The target is a cupin type-1 domain-containing protein from Archaea. Its site is a patch of β-strands and neighbouring loops, where hydrophobic side chains lie among polar groups and lysines.

Target sequence: MLPTMKKSNILSSPVKNVKTDYFTGPVKLHEISGITRPKEHDMYHVIFKKSARTKLHFHTGGQLLIVTNGTGSLVHYKKISAGTTKFKITKTKIINLSCGDVVYIPPKILHTHGSIKKNSIFSHIAINFYSKNNRKSQAVWYESDLRSNVISKIP

The starting binder is a helical minibinder of 92 residues: SPVIAFLLAALAGKASEKEILSQARAGLRAAKKSGSAEDYQIVLNGLELVAEFMDDVKPENTEKVVKALIKENDTPEARELLRRVREKIKKQ

Structure prediction before any mutation:
């Protein structure tokens, strides 16, 4: 069999359901990699309603975000106490994001991202890289006050 | 193209109800002319944003355009959107 190269379009990609527990408001997720079928990553076009954000999480692989519309932010947190489901955190960095920006989030970095504008939809492409030993990007999600505490792990 | 213009307007989320519904119908007409599955998918994606993200658009008006899309390009994804829009109408 000859290898095939398949084309997709980020504007026409089909909707994939999201777990609402991972977000603070409405988010639409369109799967790009379901058509192109790469071996190295999953790829989505992710659209946040105004003021919607991810909850606190990390991915087991690296992630690229490429902003396609609106304004948002990426907020980095550092774990500063022991514990797997309840622990202390501190905010370490805020990166403001606007259309055309690209940001790389290393594996296992605690973060949130999403819209910062009341009147603005924020959208980006996400490229979620696999690790060498896994065929799937995985994430761990938390309930947090986003100041000092992780309260629980979200299943 | 009117298909892409509609989706970009829905992504921006700033258009009035009248403007966004006008653009949706223009996008659907363009998709009908092209007959392209890709164009119909773009119209569907824009209508999902209208239905779920644009609070100033009455769900009864969104329903009319979703029904028009289904008449031209009947897909399970479009029918699911219609179901969700109708659930919003019931909950008013």
């Amino acid at each position: 069999m000859l290898p095939t190269m398949k084309k997709s379009n980020i504007l026409s990609s089909p909707v994939k359901n999201v777990k609402t527990d991972y977000f603070t408001g409405p988010v639409k997720l369109h799967e790009i990699s379901g058509i192109t079928r790469p071996k190295e990553h999953d790829m989505y076009h992710v659209i946040f309603k105004k003021s919607a954000r991810t909850k606190l999480h990390f991915h087991t692989g690296g992630q690229l975000l490429i902003v396609t519309n609106g304004t948002g932010s990426l907020v980095h947190y550092k774990k500063i106490s022991a514990g797997t489901t309840k622990f202390k955190i501190t905010k370490t960095k805020i990166i403001n994001l606007s259309c055309g920006d690209v940001v790389y989030i290393p594996p296992k970095i605690l973060h949130t991202h999403g819209s910062i504008k009341k009147n603005s939809i924020f959208s980006h492409i996400a490229i979620n890289f696999y690790s060498k030993n896994n065929r799937k990007s995985q994430a761990v999600w938390y309930e947090s006050d986003l100041r000092s505490n992780v309260i629980s792990k979200i299943p | 193209s009117p298909v892409i213009a509609f989706l970009l307007a829905a992504l921006a989320g700033k258009a009035s109800e009248k403007e966004i519904l006008s653009q949706a119908r223009a996008g659907l007409r363009a998709a009908k002319k092209s007959g392209s599955a890709e164009d119909y998918q773009i119209v569907l994606n824009g209508l999902e944003l209208v239905a779920e993200f644009m609070d100033d658009v009455k769900p009864e008006n969104t329903e009319k355009v979703v029904k028009a899309l289904i008449k031209e390009n009947d897909t399970p994804e479009a029918r699911e959107l219609l179901r969700r829009v109708r659930e919003k109408i019931k909950k008013q």

Every structure and effect described here is computed, not measured. Each design is compared with the parent sequence, meaning the best so far, and only edits that improve on it are carried forward.

Is the p.Ala12Thr design affinity-enhancing, affinity-reducing or neutral toward the target?

Prediction: Affinity-reducing. Ala12, in binder helix 1, only grazes target Asn69, and with threonine the binder cannot be placed reliably. A β-branched side chain may suit this helix less well than alanine.

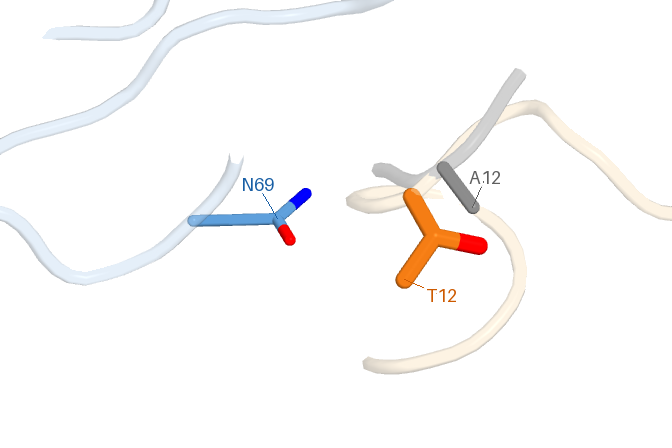
The p.Ala12Thr edit beside target Asn69, with the old side chain gray, the new one orange and target residues blue. Each close-up shows one of several predicted models, with close polar atoms joined by dashes; the text counts only contacts that most of the models share.

If I introduce p.Glu48Met, what happens to binding?

Prediction: Binding decreases. Glu48, in binder helix 3, lightly brushes target Val15, Lys28 and His30. The methionine design has no dependable pose, perhaps because a negative charge near that lysine is lost.

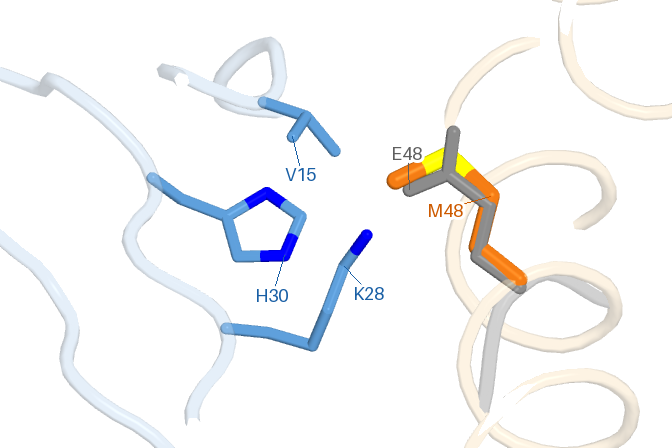
The p.Glu48Met edit laid onto the parent's pose, near target Val15, Lys28 and His30.

Suppose p.Gln41Val were introduced into the binder. What would happen to its binding?

Prediction: It would probably weaken. Gln41, in binder helix 3, rests against target Ser12. Valine is shorter and less favorable in helices, and either could matter, but its contacts are uncertain.

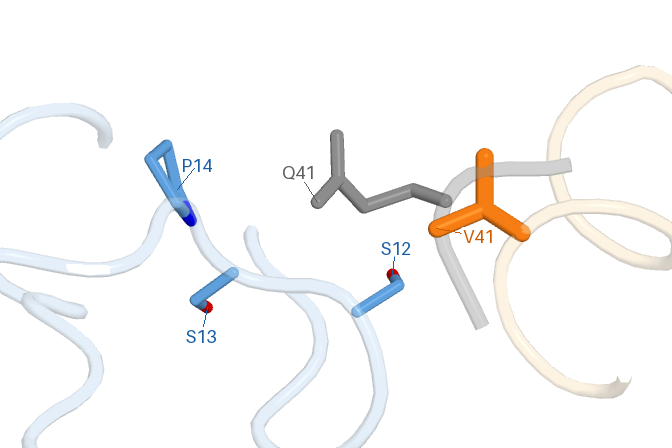
The p.Gln41Val edit with target Ser12, Ser13 and Pro14.

Up, down or flat: binding after p.Ile42Tyr?

Prediction: Down. Ile42, in binder helix 3, sits against target loop residues Leu11 and Ser12. No convincing complex emerges with tyrosine, whose ring may be too bulky here.

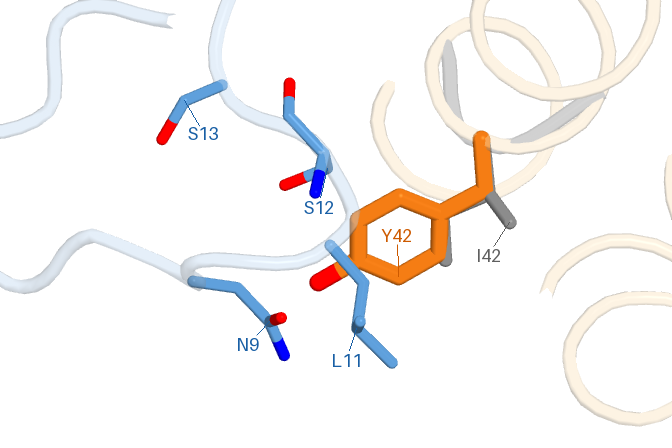
The p.Ile42Tyr edit overlaid on the parent's pose, with target Asn9, Leu11, Ser12 and Ser13.

Does p.Lys14Ile enhance affinity, reduce it or leave it alone?

Prediction: It reduces affinity. Lys14 lies in a binder loop and makes no consistent contact with the target. The isoleucine design's placement is uncertain, and the contacts do not explain the loss.

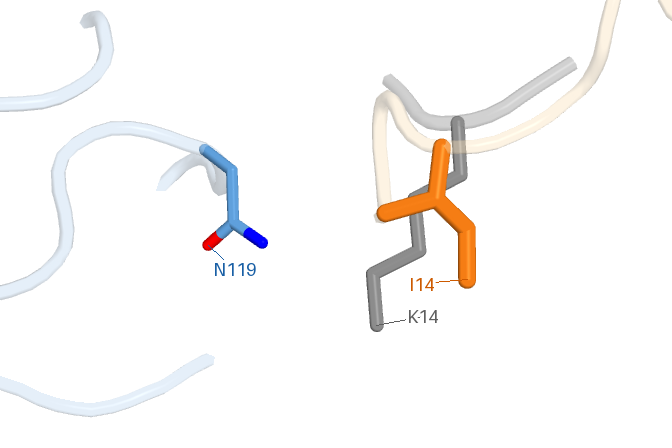
The p.Lys14Ile edit with target Asn119.

What happens to binding if I make p.Leu7Phe?

Prediction: Binding increases. Leu7, in binder helix 1, contacts target Leu11. Phenylalanine keeps that contact and also reaches target His45, so the larger ring plausibly covers more of the surface. Although binder Glu77 loses its hydrogen bond to the backbone of target Val15, the edit joins the parent sequence.

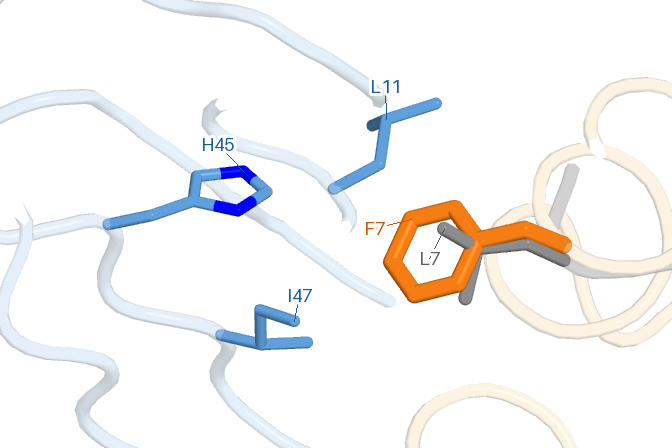
The p.Leu7Phe edit with target Leu11, His45 and Ile47.

Suppose the binder carried p.Leu11Gln. How would binding respond?

Prediction: It would likely weaken. Binder Leu11, in helix 1, lies against target Ile47 and Asn69, with a backbone hydrogen bond to the latter. Glutamine still touches Asn69 and gains a hydrogen bond to target Ser123, which apparently does not repay the loss of the Ile47 contact and the backbone bond.

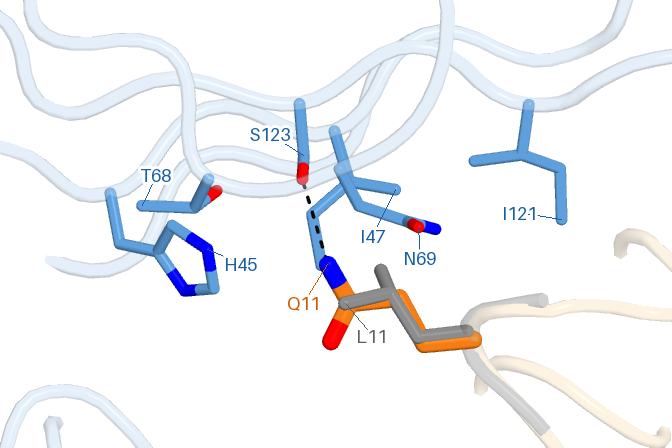
The p.Leu11Gln edit with target residues including Ile47, Asn69 and Ser123.

Is binding up, down or flat after p.Glu48Gln?

Prediction: Sharply down. In the current parent sequence, binder Glu48 leans on target Lys28 and forms a salt bridge with it. Glutamine has nearly the same shape but is neutral, and it yields no reliable pose, suggesting that the charge matters.

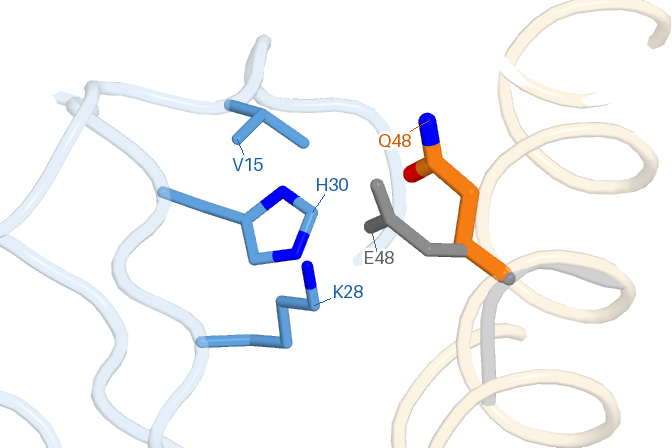
The p.Glu48Gln edit laid onto the parent's pose, near target Val15, Lys28 and His30.

How would you classify p.Leu49Trp: affinity-enhancing, affinity-reducing or neutral?

Prediction: Strongly affinity-reducing. Leu49, in binder helix 3, makes a hydrophobic contact with target Ile47. With tryptophan the binder finds no clear seat, possibly because the indole ring is too large to fit against the strand.

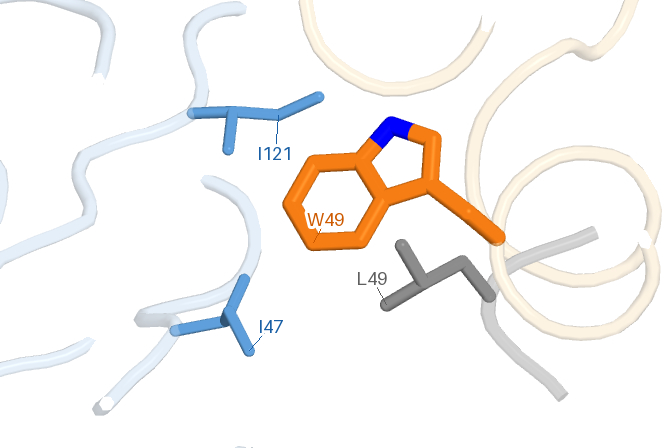
The p.Leu49Trp edit with target Ile47 and Ile121.

If I introduce p.Leu11Arg, what does binding do?

Prediction: Binding increases. Binder Leu11 touches target Ile47 and Asn69. Arginine keeps the backbone hydrogen bond to Asn69, lies along target Thr68, Asn69 and Ser123, and adds a hydrogen bond to target His45. Its long, flexible stem and polar tip may combine packing and bonding in a way the shorter glutamine cannot. The edit is carried forward.

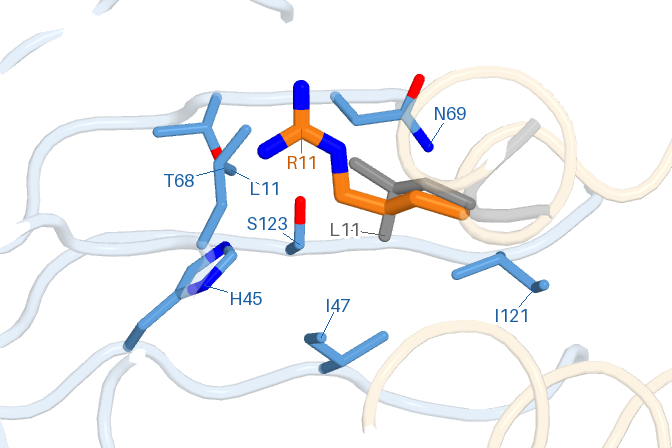
The p.Leu11Arg edit with target residues including His45, Thr68, Asn69 and Ser123.

Suppose p.Glu48Asp were made. What would become of binding?

Prediction: It would likely improve. In this parent sequence, binder Glu48 again only skims target Val15, Lys28 and His30. Aspartate settles against Lys28 in a salt bridge, while binder Glu52 trades its own bridge to that lysine for simple packing. Given the methionine and glutamine results, this position seems to favor a negative charge, best on a short side chain. The edit is kept.

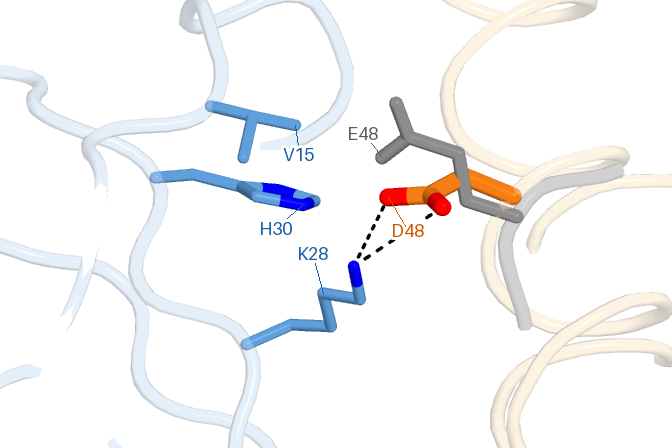
The p.Glu48Asp edit with target Val15, Lys28 and His30.

Up, down or flat: binding after p.Asn45Leu?

Prediction: Far down. Asn45, in binder helix 3, hydrogen-bonds to the backbone of target Leu11 and Ser13 and touches target His30. Leucine's side chain cannot make those bonds, which may be why the design has no well-defined pose.

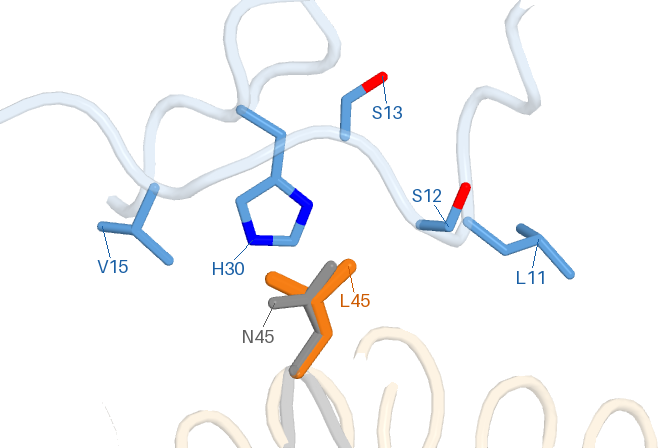
The p.Asn45Leu edit overlaid on the parent's pose, with target residues including Leu11, Ser13 and His30.

Is p.Arg11Phe affinity-enhancing, affinity-reducing or neutral?

Prediction: Strongly affinity-reducing. Phenylalanine contacts target His45, Ile47, Asn69 and Ser123, but lacks arginine's hydrogen bonds to His45 and Asn69 and its contact with target Thr68. Binder Phe7 also loses touch with target His45, and binder Phe53 with target Val27, though binder Glu77 regains its bond to target Val15. The rigid, nonpolar ring may both forfeit polar contacts and unsettle the wider fit.

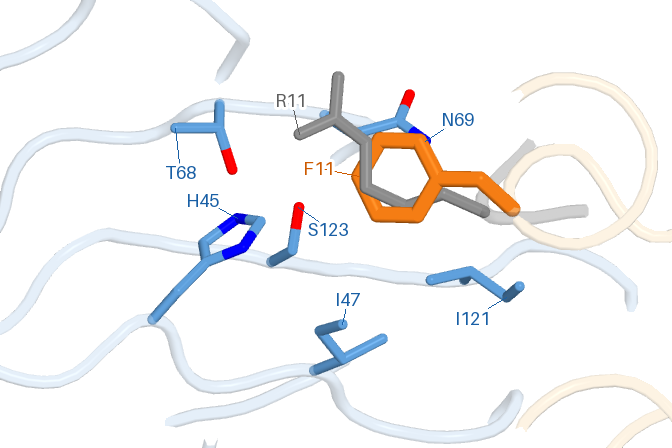
The p.Arg11Phe edit with target residues including His45, Ile47, Thr68 and Asn69.

What happens to binding if I put p.Ile42Tyr into the current parent sequence?

Prediction: Binding decreases greatly. Tyrosine retains isoleucine's contacts with target Leu11 and Ser12 and adds a hydrogen bond to target Asn9, but binder Ile4 loses its contact with target Leu11. Tyrosine fares worse in both backgrounds, consistent with its bulk disturbing the packing around this loop.

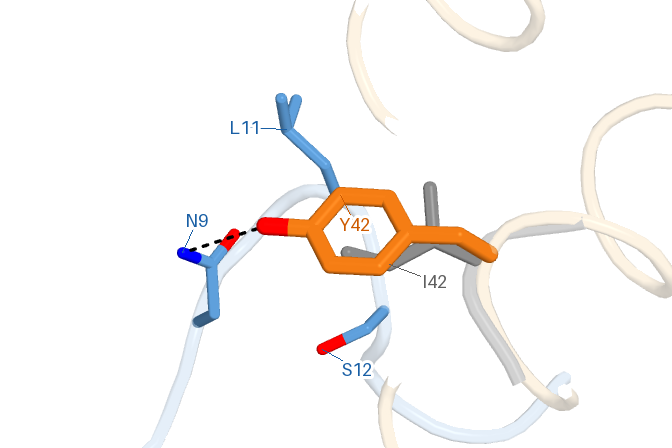
The p.Ile42Tyr edit with target Asn9, Leu11 and Ser12.

Suppose p.Glu52Asp were introduced. What would happen to binding?

Prediction: It would probably improve. Glu52, in binder helix 3, now rests on target Lys28 without a salt bridge. Aspartate keeps the contact, restores the bridge and adds a backbone hydrogen bond to target Lys49. The shorter side chain may make it easier to share Lys28 with binder Asp48. The edit enters the parent sequence.

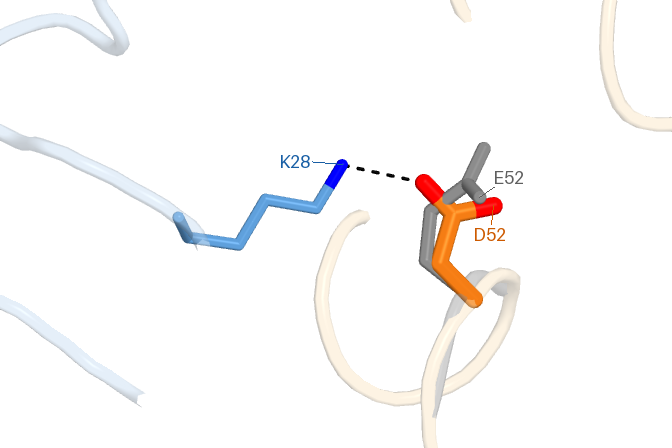
The p.Glu52Asp edit with target Lys28.

After p.Asp55Asn, is binding up, down or flat?

Prediction: Down. Asp55, in a binder loop, forms a salt bridge with target Lys49. Asparagine replaces it with a hydrogen bond, and the missing charge attraction probably accounts for the decline.

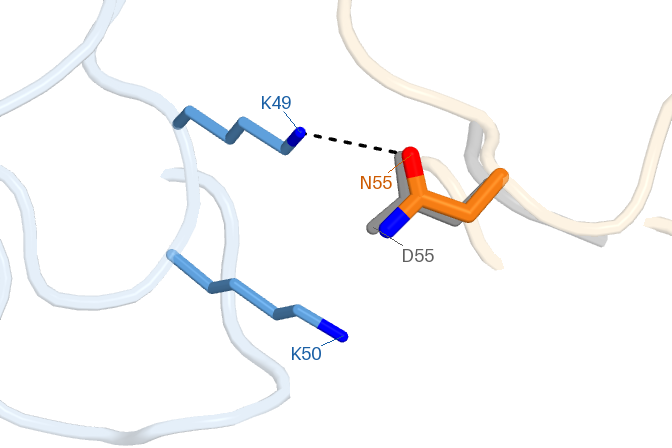
The p.Asp55Asn edit with target Lys49 and Lys50.

Which design comes out best overall?

The one combining p.Leu7Phe, p.Leu11Arg, p.Glu48Asp and p.Glu52Asp is predicted to bind far better than the start, and its interface is modelled with confidence.

Final sequence: SPVIAFFLAARAGKASEKEILSQARAGLRAAKKSGSAEDYQIVLNGLDLVADFMDDVKPENTEKVVKALIKENDTPEARELLRRVREKIKKQ

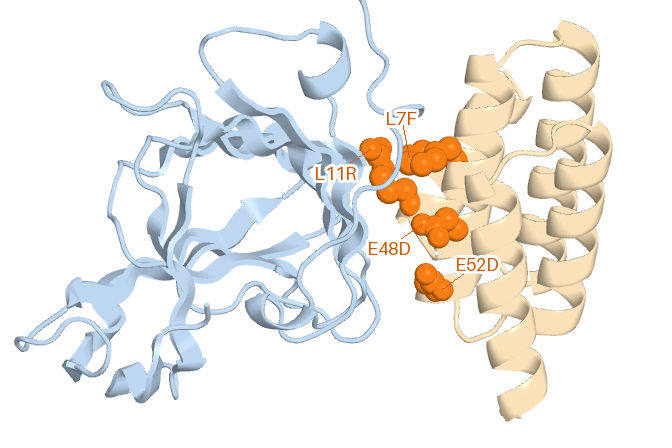
The whole final complex, with the target pale blue, the binder pale orange and side chains that differ from the start as orange spheres.

What does this target want from a binder?

The predictions favor negative charges facing the target's lysines: aspartates at binder positions 48 and 52 for target Lys28, and at 55 for target Lys49. They also favor hydrogen-bonding side chains, with binder Asn45 holding the backbone of a target loop and binder Arg11 reaching target His45 and, in the final model, Thr68.

Hydrophobic packing completes the modelled interface. Binder Ile4, Phe7 and Ile42 gather around target Leu11, with Phe7 extending to target His45, while binder Leu49 covers target Ile47. Binder Phe53, never edited here, lies across a broad patch that includes target Val27, Phe48 and Ile121.

The predictions argue against uncharged replacements at binder positions 48 and 55, leucine at 45, glutamine or phenylalanine at 11, and large aromatic rings at 42 and 49. They also prefer binder Ala12, Lys14 and Gln41 to the β-branched alternatives tried, for less certain reasons.